Fitting a nanobody to a lysine-rich strand of a DUF5659 protein

An exposed beta strand lined with both lysines and hydrophobic residues poses a mixed chemical problem. Its backbone offers hydrogen bonds, its nonpolar side chains offer surface to bury, and its positive charges are costly to take out of water unless something compensates. The target here, a DUF5659 domain-containing protein from an Actinomycetota bacterium, presents such a strand beside a helix, and the binder is a nanobody of 126 residues.

Target sequence: MSNYDKLYKTKDFYLACFLRTKGLSLKKVFKVEDVYYFCFLNNGCVDKLISDFYSGDENVSPTDFINSIRVLKSLIHSSSD

Starting nanobody: QVQLVESGGGLVQAGGSLRLSCAVSGRLLSNYVVGWFRQAPGKEREFVATINWSDGDTLYADSVKGRFTISRDTAKNMVFLQMNSLKIEDTALYYCAVILIPGPIITISPRSVDYWGQGTQVTVSS

Backbone model:
Amino acid sequence: MSNYDKLYKTKDFYLACFLRTKGLSLKKVFKVEDVYYFCFLNNGCVDKLISDFYSGDENVSPTDFINSIRVLKSLIHSSSD
Amino acid sequence: QVQLVESGGGLVQAGGSLRLSCAVSGRLLSNYVVGWFRQAPGKEREFVATINWSDGDTLYADSVKGRFTISRDTAKNMVFLQMNSLKIEDTALYYCAVILIPGPIITISPRSVDYWGQGTQVTVSS
């Protein structure tokens, strides 16, 4: 045990949606001065997924991606209460 | 009731180092982060660094990233801020702070802080 492997944190909303769509577990979210940091468990494959996202080497279902957008936006809006 | 006692502040020359300590006492039953905010004269308190008490995950303000390191000692209920490569603009009153995690998002702002310490002065001279 012990371990969490390091949490990967990103302010890039669409990267966060992509990581969620690829099945990574969103562990926590920080809000710092209107900026959201989405924190995912880094299980050893996150670096590859990030590279794929920015290089465009990976595909996701548009419907699954839109669902991730809806989920993360809903999460953000519920916290503003 | 939670009490936070800071120590380690002082006068240091630019490029130098200081280590701040915060003793956390009292009973905390929920998840929380402990961290540091700072306030320079005439400015609002600003976030510096936090550590999640349960898993040790850290978050830093961009202005201190790479120079400051936050850590914790769970056995002693202590939080530390190692400040290296200090700059004149780091001069401020540094506050230990506890933010309870009431929901899915951890809001880091002076308004979300549940418990404040009294502050310890850090002065960086040229």

Nothing here was measured in a binding experiment; the structures and the outcomes all come from computational prediction. Residues are numbered sequentially along each chain, without an antibody numbering scheme.

In the starting model, the nanobody's CDR3 loop runs alongside the target strand from Val29 to Val32 and reaches the helix at Leu75 and Ser79. CDR2 faces the target's Lys9 and Lys28, while framework residue Phe47 rests against target Val32. Each step makes a substitution in the best design so far, called the reference, and is judged against it.

The first step is N31R, in CDR1, where the binder's Asn31 has no lasting contact with the target. N31R leaves predicted binding essentially unchanged. The arginine is longer and positively charged, but it finds no steady partner either, which may be why it matters so little. The starting design remains the reference.

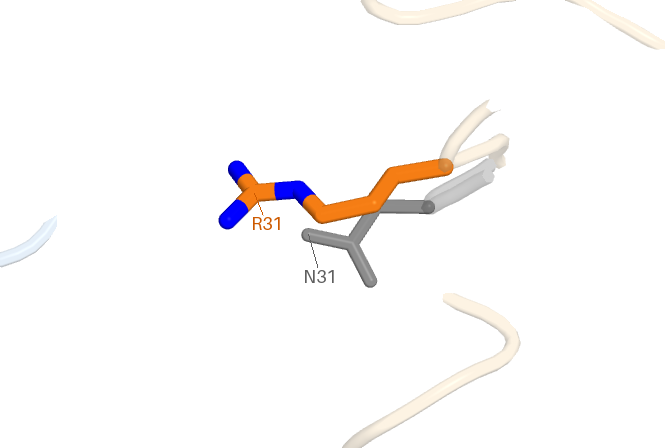
N31R, with the old side chain in gray and the new one in orange; target residues, blue in these close-ups, are too distant to appear here. Throughout, dashed lines are the polar contacts of just the one model drawn; the description keeps to bonds found in a majority of the models.

I105V shortens a CDR3 side chain that lies between the target's Val29, Tyr36, Leu75 and Ser79. Set against the reference, the variant is predicted to be a roughly equivalent binder. Valine loses touch with Tyr36 but keeps the other neighbors, suggesting that a smaller branched hydrophobe does most of the same work. Ile105 stays.

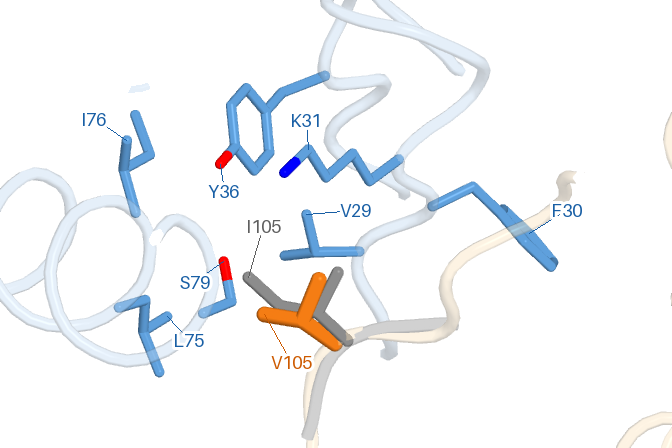
I105V among target Val29, Phe30, Lys31, Tyr36, Leu75, Ile76 and Ser79.

L28I moves the branch point of the binder's Leu28, a CDR1 residue that does not engage the target. Bearing this substitution, the nanobody is expected to bind with about the same strength. Isoleucine is similar in size and character and also stays out of the interface. The change is not kept.

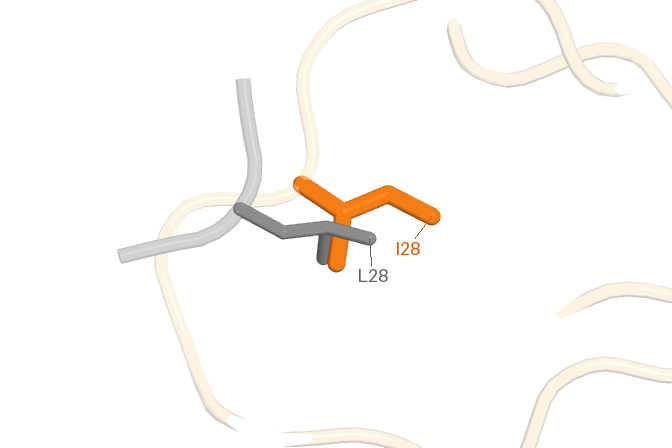
L28I in the binder, with no target residue near enough to draw.

D55T alters CDR2, where Asp55 lies against target Tyr4 and forms a salt bridge with target Lys28. In the prediction, this variant performs far worse than the reference. It has no reliable placement on the target, so its contacts cannot be read. Threonine can form hydrogen bonds but carries no charge, making the loss of the salt bridge a plausible cause. Asp55 is retained.

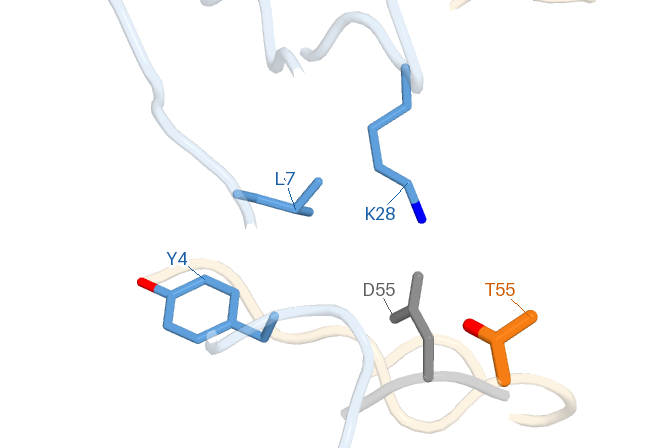
D55T beside target Tyr4, Leu7 and Lys28.

I108Q puts a polar amide into CDR3. The original Ile108 nestles against target Phe30 and Val32, and its backbone hydrogen-bonds to that of Lys31. I108Q greatly weakens predicted binding and is discarded. No dependable bound arrangement emerges. Glutamine has the same backbone groups to offer, so the likelier problem is that its flexible, polar side chain makes a poor cover for this hydrophobic patch.

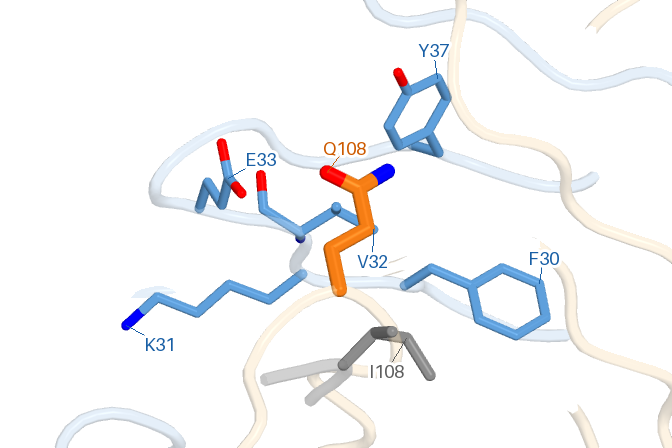
I108Q, laid onto the reference pose, with target Phe30, Lys31, Val32, Glu33 and Tyr37.

D55P replaces the binder's aspartate next to target Tyr4 and Lys28 with proline. Compared with the reference, the variant is modelled as a much weaker binder, and it is dropped. Its position on the target is uncertain. Proline removes the negative charge, and its ring also restricts the backbone and eliminates an amide hydrogen, any of which could disturb CDR2.

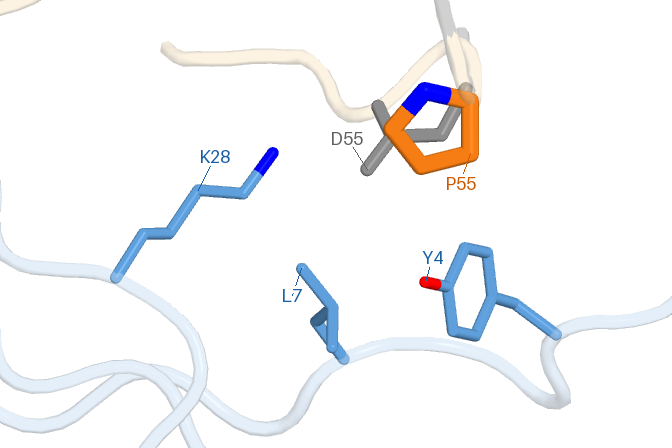
D55P, superimposed on the reference pose, near target Tyr4, Leu7 and Lys28.

D55L puts a hydrophobic side chain at the same position, where aspartate meets both the target's aromatic Tyr4 and its charged Lys28. With leucine here, the nanobody is predicted to bind far less strongly. The complex is too uncertain to describe. Leucine could in principle lie against a tyrosine ring, but any such packing apparently cannot replace the charge pair. The reference stands.

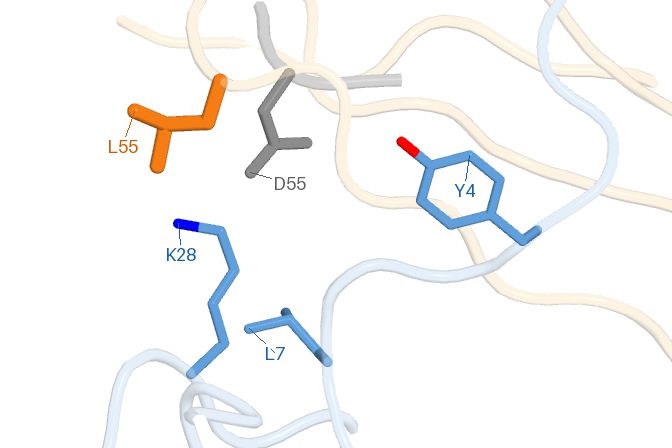
D55L with target Tyr4, Leu7 and Lys28.

L59S changes another CDR2 residue, Leu59, which leans on target Lys9 and Phe30. Against the target, the variant is computed to perform far worse than the reference, and no trustworthy binding geometry is found. Serine is probably too short and too polar to cover the phenylalanine ring and the hydrocarbon stem of the lysine, which is a packing surface despite its charged tip. Leu59 stays.

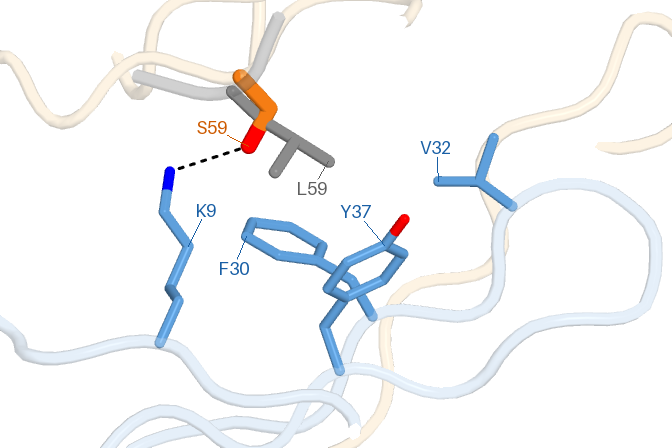
L59S facing target Lys9, Phe30, Val32 and Tyr37.

D55N turns the binder carboxylate that pairs with target Lys28, beside Tyr4, into a neutral amide. D55N sharply weakens predicted binding and is set aside. The nanobody again lacks a well-defined position. This comparison is especially informative because asparagine has nearly the size and shape of aspartate, so the result points to charge as the property that matters.

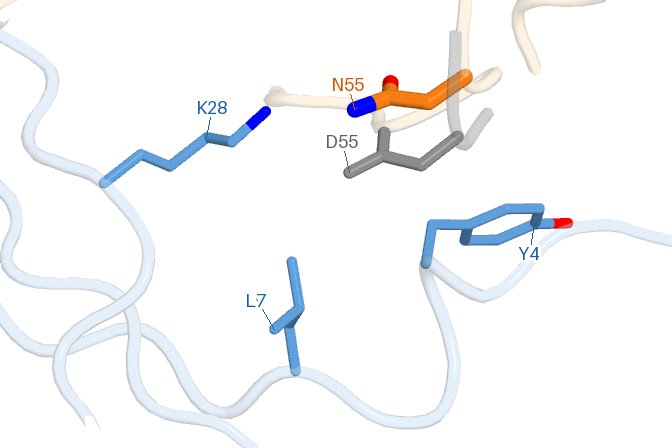
D55N next to target Tyr4, Leu7 and Lys28.

D55H offers target Tyr4 and Lys28 an imidazole ring in place of the same aspartate. Set against the reference, this variant is a far weaker binder in the prediction, with no clear mode of docking. Histidine is aromatic and can form hydrogen bonds, but it is neutral or positive. Like the other replacements so far, it probably suffers from having no negative charge for the lysine, and it is not adopted.

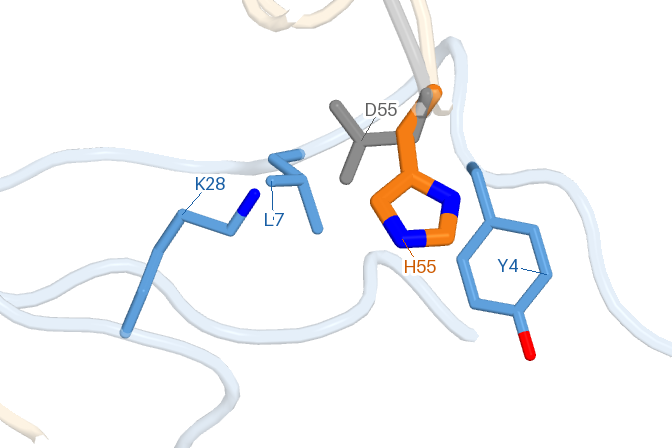
D55H alongside target Tyr4, Leu7 and Lys28.

I101V trims a carbon from Ile101, a CDR3 residue with no persistent target contact. Carrying it, the nanobody is expected to bind with much the same strength. Val101 does not engage the target either, although the binder's Ile105 loses its contact with target Tyr36. Together with I105V, this suggests that the Tyr36 contact contributes little. The reference is unchanged.

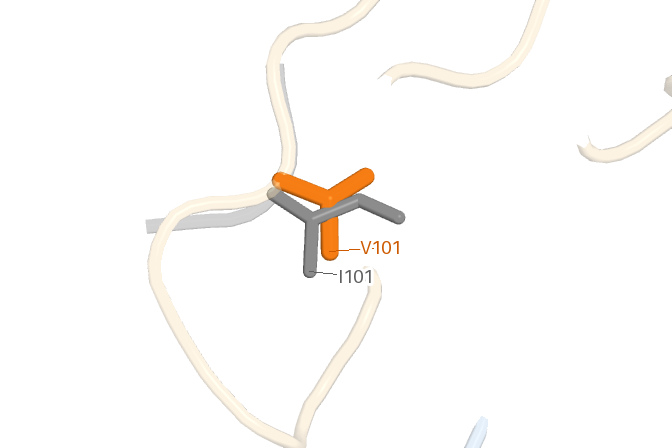
I101V in the binder, with no target residue within drawing distance.

P102T changes the next residue in CDR3, Pro102, which also has no steady partner on the target. The variant is predicted to perform better than the reference and takes its place. Thr102 makes no lasting target contact, so the contacts do not explain the gain. One possibility is that removing the proline ring lets the loop settle more comfortably against the target strand.

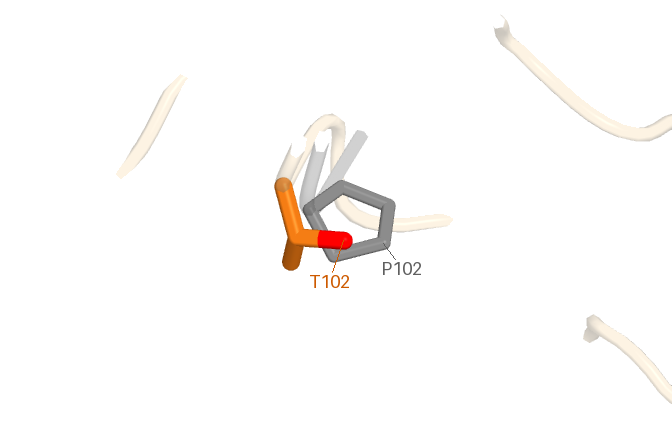
P102T in the binder, with no target residue close enough to show.

N52D, made on the design carrying Thr102, adds a negative charge to CDR2 where Asn52 only grazes target Lys28. N52D strengthens predicted binding, and the variant becomes the new reference. Asp52 forms a salt bridge with Lys28, joining the binder's Asp55 and Asp57 around that lysine. Since the side chain hardly changes shape, the added charge is the likely source of the gain. Chemically, this is D55N in reverse.

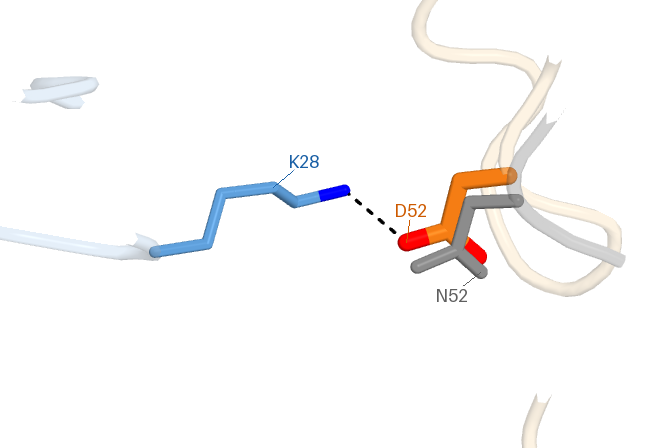
N52D beside target Lys28.

I108T revisits the CDR3 isoleucine that covers target Phe30 and Val32 and pairs with the backbone of Lys31. Relative to the new reference, the variant is modelled as a much weaker binder and cannot be placed with confidence. Threonine keeps the beta branching that suits a strand, but it is smaller and bears a hydroxyl. Taken with glutamine, it implies that this position needs hydrophobic bulk. Ile108 is kept.

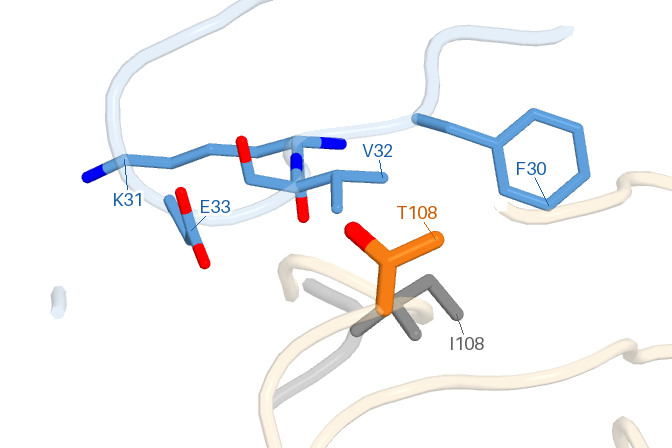
I108T, laid onto the reference pose, with target Phe30, Lys31, Val32 and Glu33.

D55G removes the side chain of the binder's Asp55, whose steady contact in this reference is the salt bridge to target Lys28. Bearing glycine, the nanobody is predicted to bind less strongly, so the aspartate remains. Gly55 has no stable target contact, and the salt bridge between binder Asp57 and target Lys9 disappears too. Lost charge again fits the result. The penalty is milder than for the earlier replacements, perhaps because Asp52 now also holds Lys28, but both the residue and the background differ, so that is uncertain.

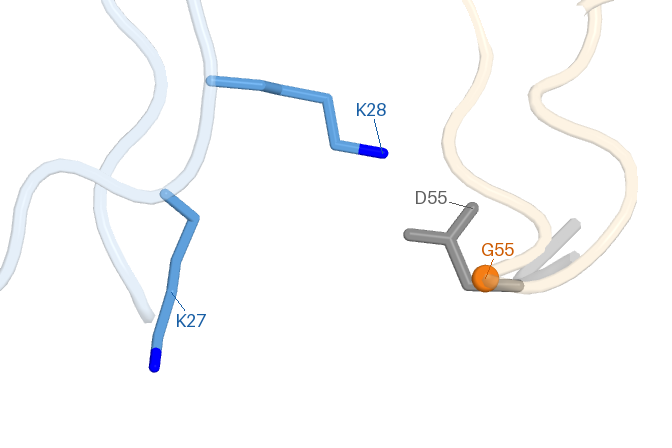
D55G near target Lys27 and Lys28.

L28I is now tried in the design containing Thr102 and Asp52, where the binder's Leu28 still has no hold on the target. The variant's predicted performance is about on par with the reference. Isoleucine gains no contact, consistent with its behavior in the starting background, and it is not carried forward.

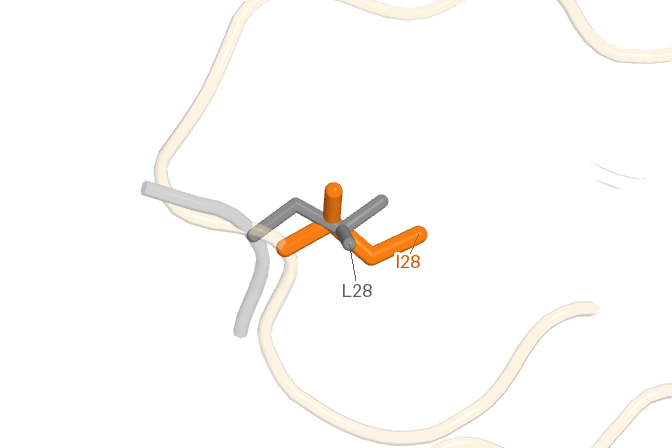
L28I in the updated binder, with no target residue near enough to appear.

I106M changes a CDR3 residue at the center of the strand pairing. Ile106 hydrogen-bonds through its backbone to the backbones of target Val29 and Lys31, and its side chain sits on Phe30. I106M weakens predicted binding and is not kept. Methionine preserves all of these contacts, so they do not account for the loss. It may be that beta-branched isoleucine holds the extended backbone more firmly than flexible methionine does.

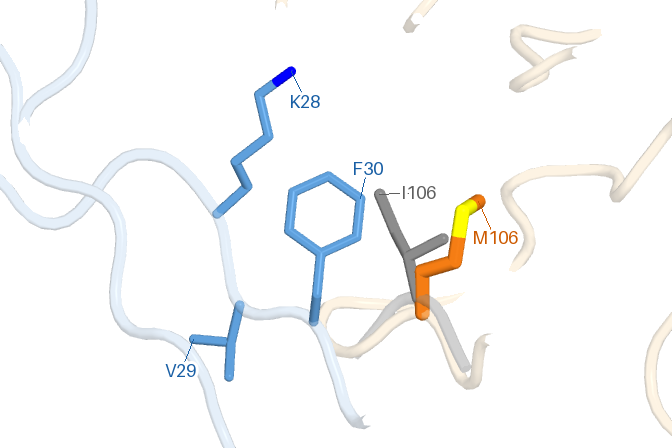
I106M against target Lys28, Val29 and Phe30.

N31R is also repeated in this background, where the binder's Asn31 still lacks a regular target partner. Set against the reference, the variant is an approximately equivalent binder in the prediction. Arg31 now comes close to the like charge of target Lys28, but with no evident cost, possibly because water or the nearby aspartates soften the repulsion. Asn31 stays.

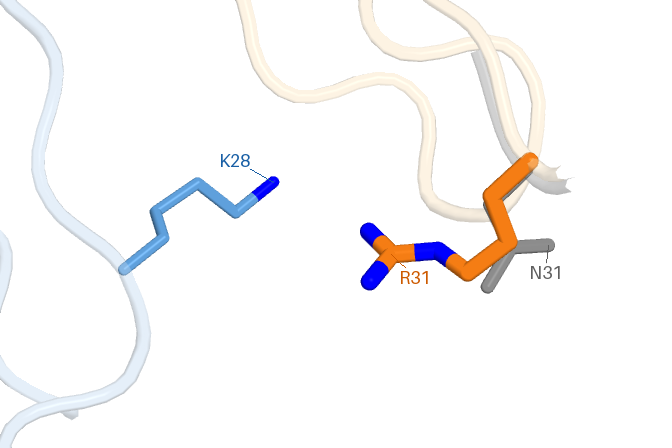
N31R in the updated binder, near target Lys28.

The best design overall carries P102T and N52D. It is predicted to bind far better than the starting nanobody, although confidence in its modelled interface is only moderate.

Final nanobody: QVQLVESGGGLVQAGGSLRLSCAVSGRLLSNYVVGWFRQAPGKEREFVATIDWSDGDTLYADSVKGRFTISRDTAKNMVFLQMNSLKIEDTALYYCAVILITGPIITISPRSVDYWGQGTQVTVSS

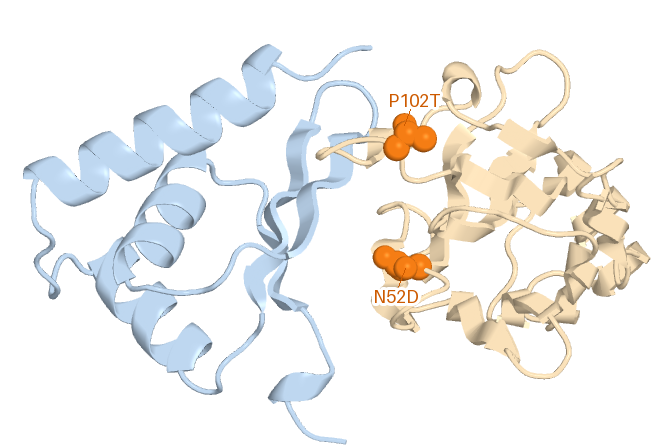
The whole final complex, with the target in pale blue, the binder in pale orange and the side chains introduced by N52D and P102T as orange spheres.

For this target, the predictions favor a binder that meets the lysines with negative charge from CDR2. Aspartates at binder positions 52, 55 and 57 gather around target Lys28, and Asp57 also reaches Lys9. Every replacement tried at position 55 lowers predicted binding, even the closely matched asparagine. Next to this acidic cluster, position 59 is better served by leucine, lying over target Lys9 and Phe30, than by small, polar serine.

In CDR3, the predictions favor backbone pairing with target Val29 and Lys31, supported by branched hydrophobic side chains: isoleucine at 106 against Phe30, and isoleucine at 108 against Phe30 and Val32. Position 105 accepts either isoleucine or valine beside the helix, and threonine is preferred to proline at 102 despite making no steady contact. The substitutions tried at binder positions 28, 31 and 101 make little difference. The changes to avoid, on this computed evidence, are removing the charge at 55, putting polar side chains at 59 or 108, and exchanging the isoleucine at 106 for methionine.